The target was a bacterial protein containing an L,D-transpeptidase catalytic domain. Its binding site lay across several β-strands and the loops beside them.

Target sequence: MIATVTLHRAPGHRQRGVLKAGPRVLPCALGRGGPGVLKREGDGVTPAGGPLRPLWGYWRADRGPRPTTALRMIPTRADDGWCDAPAHPAYNRPVRLPFAASHETMWRTDALYDICIVLDWNMEPGRARDRGSAIFAHLAKDGYPPTEGCIALARRDMVWLLARIDRRTQVSVSA

Starting minibinder, 81 residues: NEIEKFEDEVLKKLLDLLRRYMEARRAGDKEEMERVMREYKELVKNPKAKKLLKLHIEALKAFYGDDPNYQAFAKEAKKLH

Co-folded model of the target and the binder:
């Protein structure tokens, strides 16, 4: 198992990263705000400065096999959501749909969340309000366009990475 | 661990060299391009670093594609492998 996965900005690009995982580097997309130590909800920043830890993941069992991994994987349901309303008690937590406050669906029509890893950024209730939400590692679109803060990998790279990490792995993001 | 530390240092050096080469090439700074390649040559003298560097240059094609500045760096680096 890889102890530390290190994310660097790709030279010449603020919104693209190079994820070092053992002897390999994996290209990834970053948030439209690039890596940063100061993050707020909606600013598009990929959080840097402290290690992130993978907590669990989702996979679209209707679209493919459970990834081989030591992480707990949950088959995504059509009513899985994620609250991103900063003032709501469920801020930065899974919720069931329909949900009245601001949220996103985990059951997307595109392939971005076909495999989606929850990272532990800002997961404490109450103290989470102004620090951002929904920081995942998920699949990238062709060309690695920027995310809203998540780390996006190609499917092949995500599958390779998941087989080599566990919940003790640290994801270190360089500012 | 010491293996991961070495791997991270090799990557950091590659990314620094790549950034400097591409900026120098855009600016027409031949002296800096040559300095970068001399530093790269020193880095590949370590066989473990050389193995990693070959893998990393291949992986970085996913971002840089046919960018002529990246391609020029990759071409020069491959001459030293």
């Amino acid at each position: 198992m890889i102890a530390t996965v290190t994310l660097h900005r790709a030279p010449g690009h603020r919104q693209r990263g190079v994820l070092k995982a053992g002897p390999r580097v994996l290209p990834c997309a970053l948030g439209r705000g690039g890596p940063g130590v100061l993050k707020r909800e909606g600013d598009g920043v990929t959080p840097a400065g402290g290690p992130l830890r993978p907590l669990w993941g989702y996979w679209r069992a209707d679209r493919g096999p459970r990834p081989t991994t030591a992480l707990r994987m949950i088959p995504t349901r059509a009513d899985d959501g994620w609250c991103d309303a900063p003032a709501h008690p469920a801020y930065n937590r899974p919720v069931r749909l329909p949900f009245a406050a601001s949220h996103e669906t985990m059951w997307r029509t595109d392939a971005l969340y076909d495999i989606c890893i929850v990272l532990d950024w800002n997961m404490e209730p109450g103290r989470a309000r102004d620090r951002g939400s929904a920081i995942f590692a998920h699949l990238a679109k062709d060309g690695y366009p920027p995310t809203e803060g998540c780390i996006a990998l190609a499917r092949r790279d995500m599958v390779w990475l998941l087989a080599r990490i566990d919940r003790r792995t640290q994801v270190s993001v360089s500012a | 661990n010491e293996i991961e530390k070495f791997e991270d240092e090799v990557l950091k050096k590659l990314l620094d060299l790549l950034r400097r080469y591409m900026e120098a090439r855009r600016a027409g700074d031949k002296e800096e391009m040559e300095r970068v390649m001399r530093e790269y040559k020193e880095l590949v003298k370590n066989p473990k670093a050389k193995k990693l560097l070959k893998l990393h240059i291949e992986a970085l094609k996913a971002f840089y594609g046919d960018d002529p500045n990246y391609q020029a760096f990759a071409k020069e680096a491959k001459k030293l492998h």

All structures and binding outcomes described here were computed, and none was measured.

The target's strands presented the nonpolar Val18, Val25 and Pro27 alongside the polar Thr6, His8 and Lys20, while its loops contributed Ala3, Pro11, His13 and Pro23. The binder's first helix ran from target Ala3 past His8 to Pro11. Its third helix covered target Pro23, Val25 and Pro27, and set its own Phe63 in a patch that included target Ala10, Arg16, Val18 and Tyr144.

In the first round, with Glu4Asp in place, the binder matched the starting design in predicted binding. Glu4, near the beginning of the first helix, had hydrogen-bonded to the backbone of target Ala3 and Thr4. The shorter aspartate kept the charge but lost those bonds and only grazed target Lys20, which suggested that they were dispensable. Glu4 was retained.

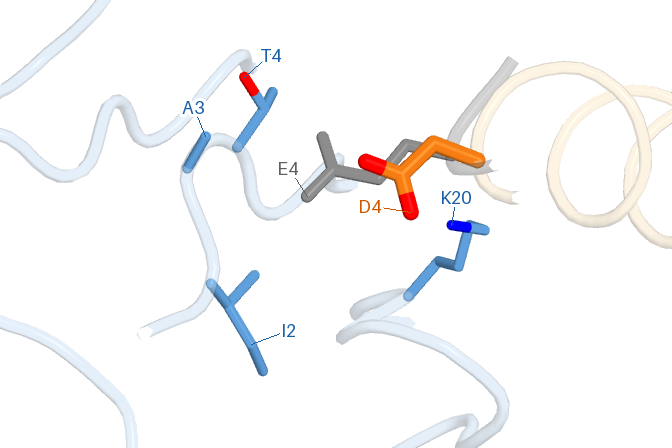
Glu4Asp beside target Ile2, Ala3, Thr4 and Lys20, with the old side chain in gray, the new one in orange and target residues in blue. Only one of the repeated predictions is pictured each time, with dashes for its possible hydrogen bonds; the text follows the consensus of the predictions, so the two can differ.

The next mutation was Asp8Asn, and the computed outcome was essentially no change. One turn along the helix, Asp8 had hydrogen-bonded to target His8 and rested against Lys20. The neutral amide bonded to that lysine instead, apparently an even trade. The starting design remained the best so far.

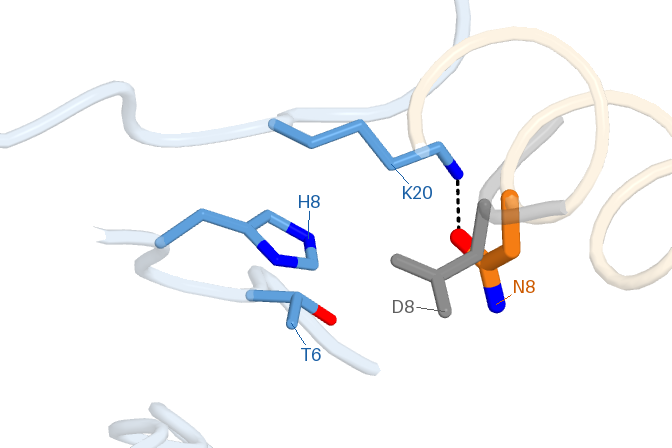
Asp8Asn with target Thr6, His8 and Lys20.

For His56Ile, in the third helix, the predicted effect on binding was negligible. Both side chains lay against target Val25, although binder Leu11 lost touch with target Lys20 and Val25. A more hydrophobic residue seemed to offer no net advantage, and the histidine stayed.

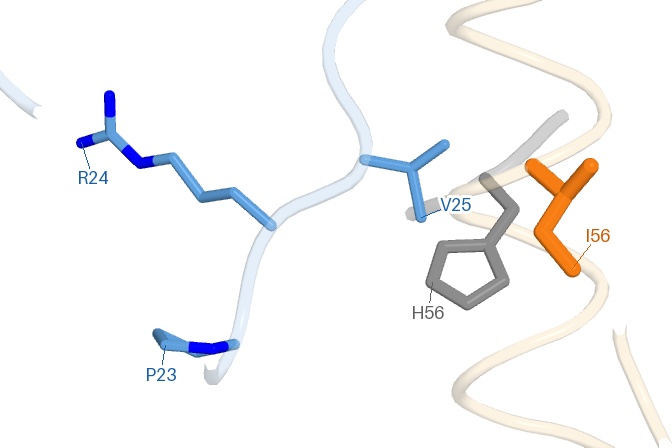
His56Ile with target Pro23, Arg24 and Val25.

Lys12Val, placed in the starting design, shifted modelled binding favorably. The lysine, on the first helix, had leaned on target His8, whereas valine scarcely reached it, and binder Asp8 gained a hydrogen bond to target Thr6. Removing a long, positive side chain may have let the neighboring polar groups settle better. Val12 was carried forward.

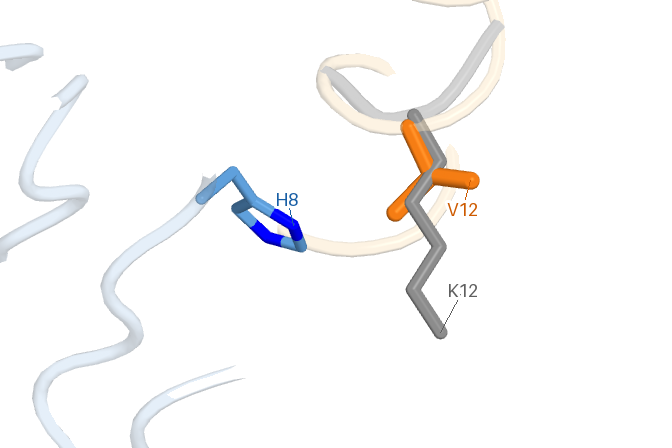
Lys12Val with target His8.

With Leu15Phe in place, the binder was predicted to fall far short of the best design so far. Leu15, midway along the first helix, had fitted against target His8 and Pro11. The ring kept Pro11 but exchanged His8 for Ala10, and binder Glu4 lost its hold on target Ala3 and Thr4. The extra bulk probably disturbed the seating of the helix.

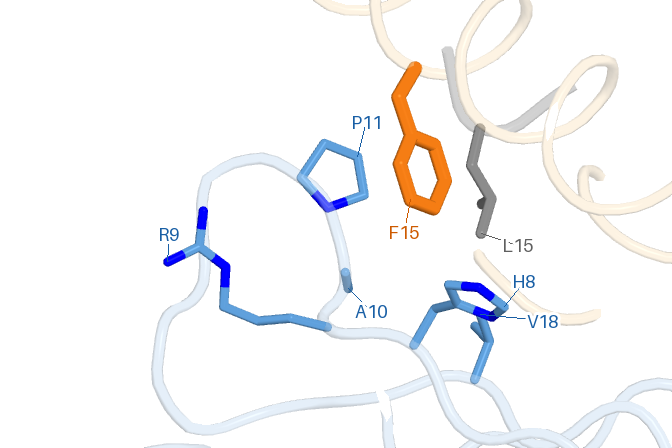
Leu15Phe with target His8, Ala10, Pro11 and Val18.

The following round introduced Ala59Leu, and the outcome was a steep decline in computed binding. Leucine met target Val25, as alanine had, but binder Ala62 parted from target Pro27. The third helix seemingly passed too close to the strand here to accommodate a large side chain, and Ala59 remained.

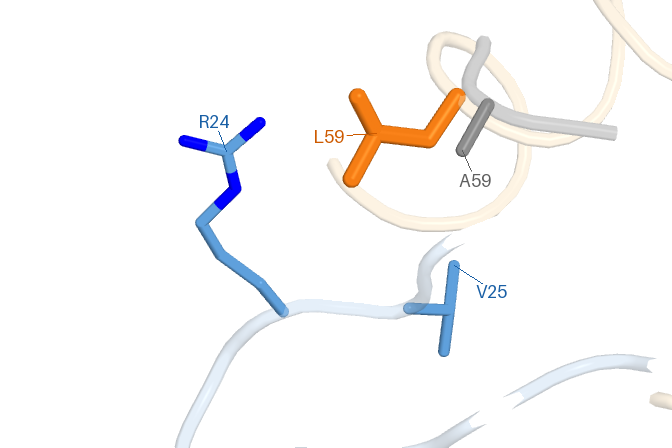
Ala59Leu with target Arg24 and Val25.

The predicted effect of Val12Met was unfavorable. Methionine restored packing against target His8, while binder Glu4 lost its bonds to target Ala3 and Thr4. Since charged lysine and neutral methionine both pressed on that histidine and both trailed valine, length seemed a likelier fault than charge.

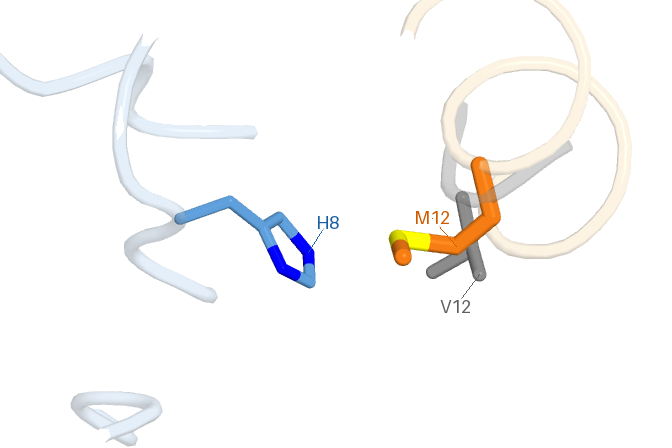
Val12Met with target His8.

Glu7Ser, introduced into the best design so far, shifted modelled binding unfavorably. From the first helix, Glu7 had formed a salt bridge with target Lys20 and touched Gly22, whereas serine offered only a hydrogen bond to the lysine. Binder Glu4 took over the salt bridge and left target Ala3 and Thr4, a rearrangement that apparently did not make up the loss.

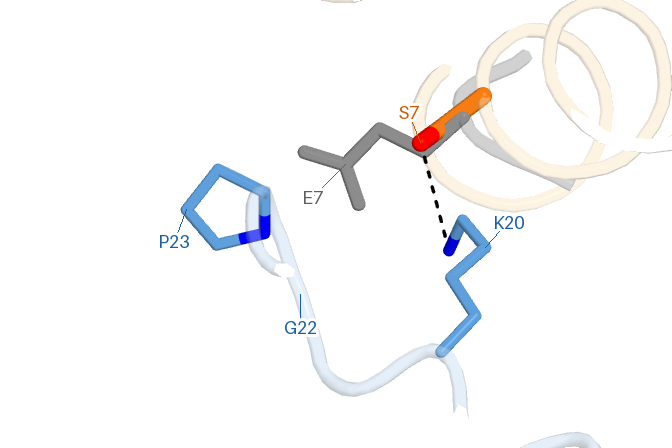
Glu7Ser with target Lys20, Gly22 and Pro23.

Carrying Leu15Ile, the binder greatly underperformed the best design so far in the predictions. Isoleucine still touched target His8 and Pro11, so the local contacts did not explain the drop, though binder Glu4 again let go of target Ala3 and Thr4. Together with the phenylalanine result, this implied a need for leucine's particular shape, which branches farther from the backbone than isoleucine's.

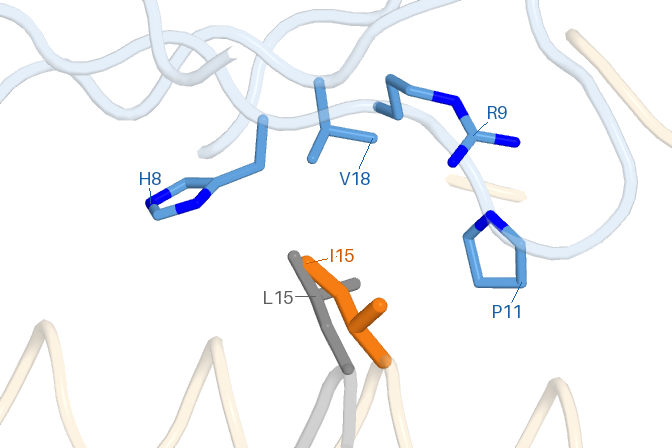
Leu15Ile with target His8, Pro11 and Val18.

Another round brought Tyr64Leu, and predicted binding declined sharply. On the third helix, Tyr64 had lain against target Pro11 and His13 and hydrogen-bonded to the proline's backbone. Leucine preserved only the His13 contact. This loop appeared to favor the reach of an aromatic ring tipped with a hydroxyl, and the tyrosine was kept.

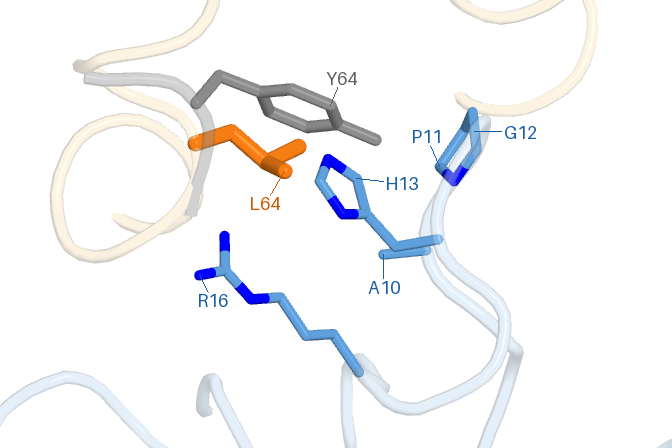
Tyr64Leu with target Ala10, Pro11, Gly12, His13 and Arg16.

For Glu4Leu, the computed effect was strongly unfavorable. Leucine gave up the hydrogen bonds to target Ala3 and Thr4 and merely brushed Lys20, while binder Glu7 left target Gly22. Aspartate had lost the same bonds without penalty, so the more plausible requirement at binder position 4 was negative charge, or at least polarity.

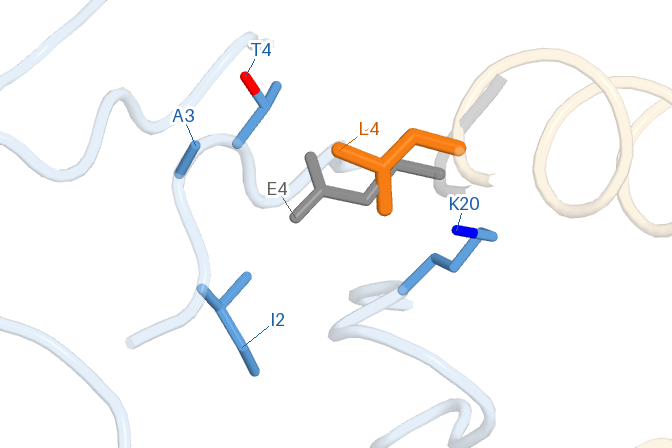
Glu4Leu with target Ile2, Ala3, Thr4 and Lys20.

Lys51Glu, added to the best design so far, moved predicted binding in a favorable direction. Neither residue at this third-helix position made lasting contact with the target. Elsewhere, binder Leu15 gained target Val18 as binder Leu11 lost it, and binder His56 reached target Arg24, while hydrogen bonds to target Thr6 and Arg16 disappeared. These mixed changes gave no clear explanation, although altered charge balance may have mattered. Glu51 was carried forward with Val12.

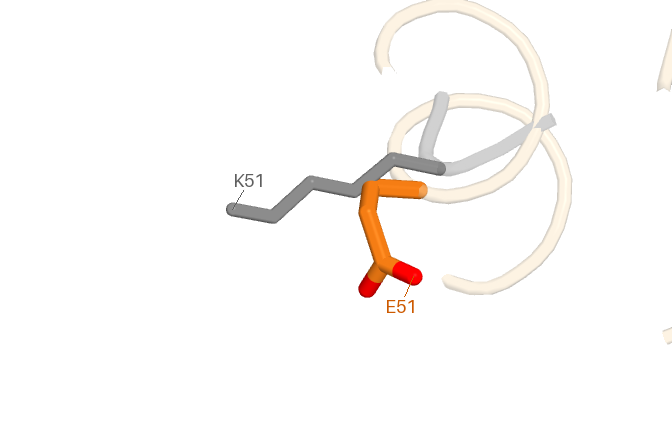
Lys51Glu, with no target residue near enough to be drawn.

With Leu52Tyr in place, the binder was expected to bind far less well than the best design so far. Leu52 had nestled against target Pro23, which the tyrosine hardly touched, and binder Glu4 came away from target Ala3 and Thr4. A long, rigid ring presumably fitted this loop poorly, and the leucine stayed.

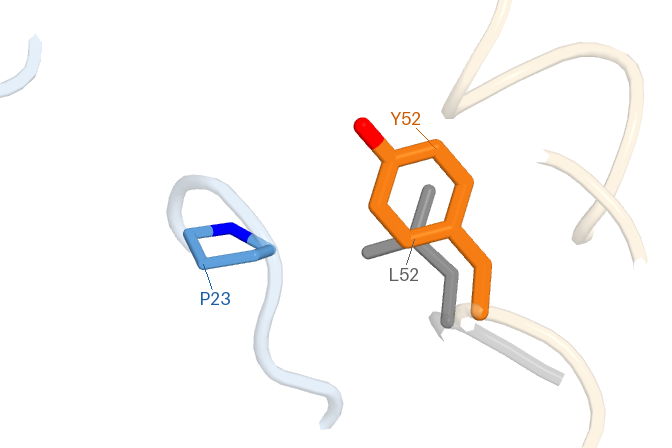
Leu52Tyr with target Pro23.

The binder then received Ala59Val, and the modelled outcome was a decline. Alanine only skimmed target Val25 and Pro27 in this design, and valine packed against both, while binder His56 lost target Arg24. The fuller contact brought no benefit. The penalty was milder than with leucine, consistent with crowding that grew with side-chain size.

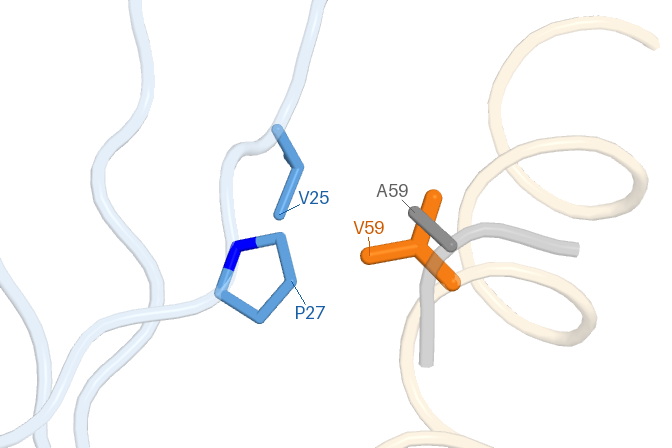
Ala59Val with target Val25 and Pro27.

The predicted effect of His56Asp was favorable. Histidine had rested on target Arg24 and Val25. Aspartate kept the Val25 contact and formed a salt bridge with target Lys20, which binder Glu7 relinquished, and binder Glu4 gained contact with target Ile2. Because isoleucine had brought no gain here, the benefit plausibly came from placing a carboxylate near the lysine. Asp56 was kept.

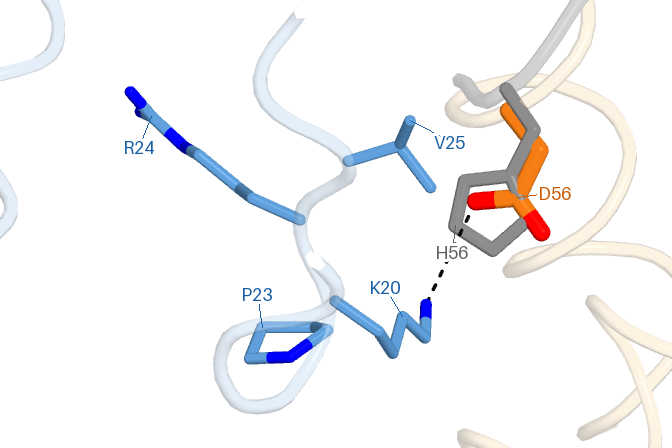
His56Asp with target Lys20, Pro23, Arg24 and Val25.

The best design overall combined Lys12Val, Lys51Glu and His56Asp. It was predicted to bind far better than the starting design, and its interface was modelled with confidence.

Final sequence: NEIEKFEDEVLVKLLDLLRRYMEARRAGDKEEMERVMREYKELVKNPKAKELLKLDIEALKAFYGDDPNYQAFAKEAKKLH

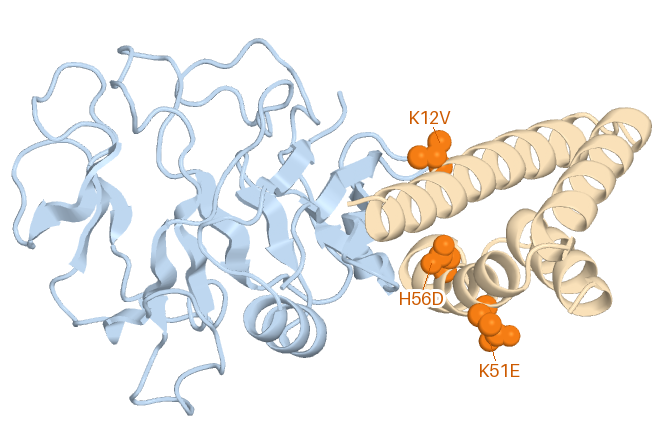
The final complex, with the target in pale blue, the binder in pale orange and the side chains that differ from the start as orange spheres.

For this target, the predictions favored closely fitted nonpolar residues combined with acidic ones near target Lys20. On the binder's first helix, that meant leucine at 15 against target His8, Pro11 and Val18, an acid at 4, glutamate over serine at 7, either aspartate or asparagine at 8, and a compact valine at 12. On the third helix, it meant glutamate at 51, leucine at 52 against target Pro23, aspartate at 56 paired with target Lys20, alanine at 59, and tyrosine at 64 bonded to the backbone of target Pro11. Binder Leu11 and Phe63 also carried the modelled interface, but were never varied.

The predictions disfavored long side chains at binder position 12, added bulk at 59, phenylalanine or isoleucine at 15, tyrosine at 52, and leucine in place of the polar groups at 4 and 64.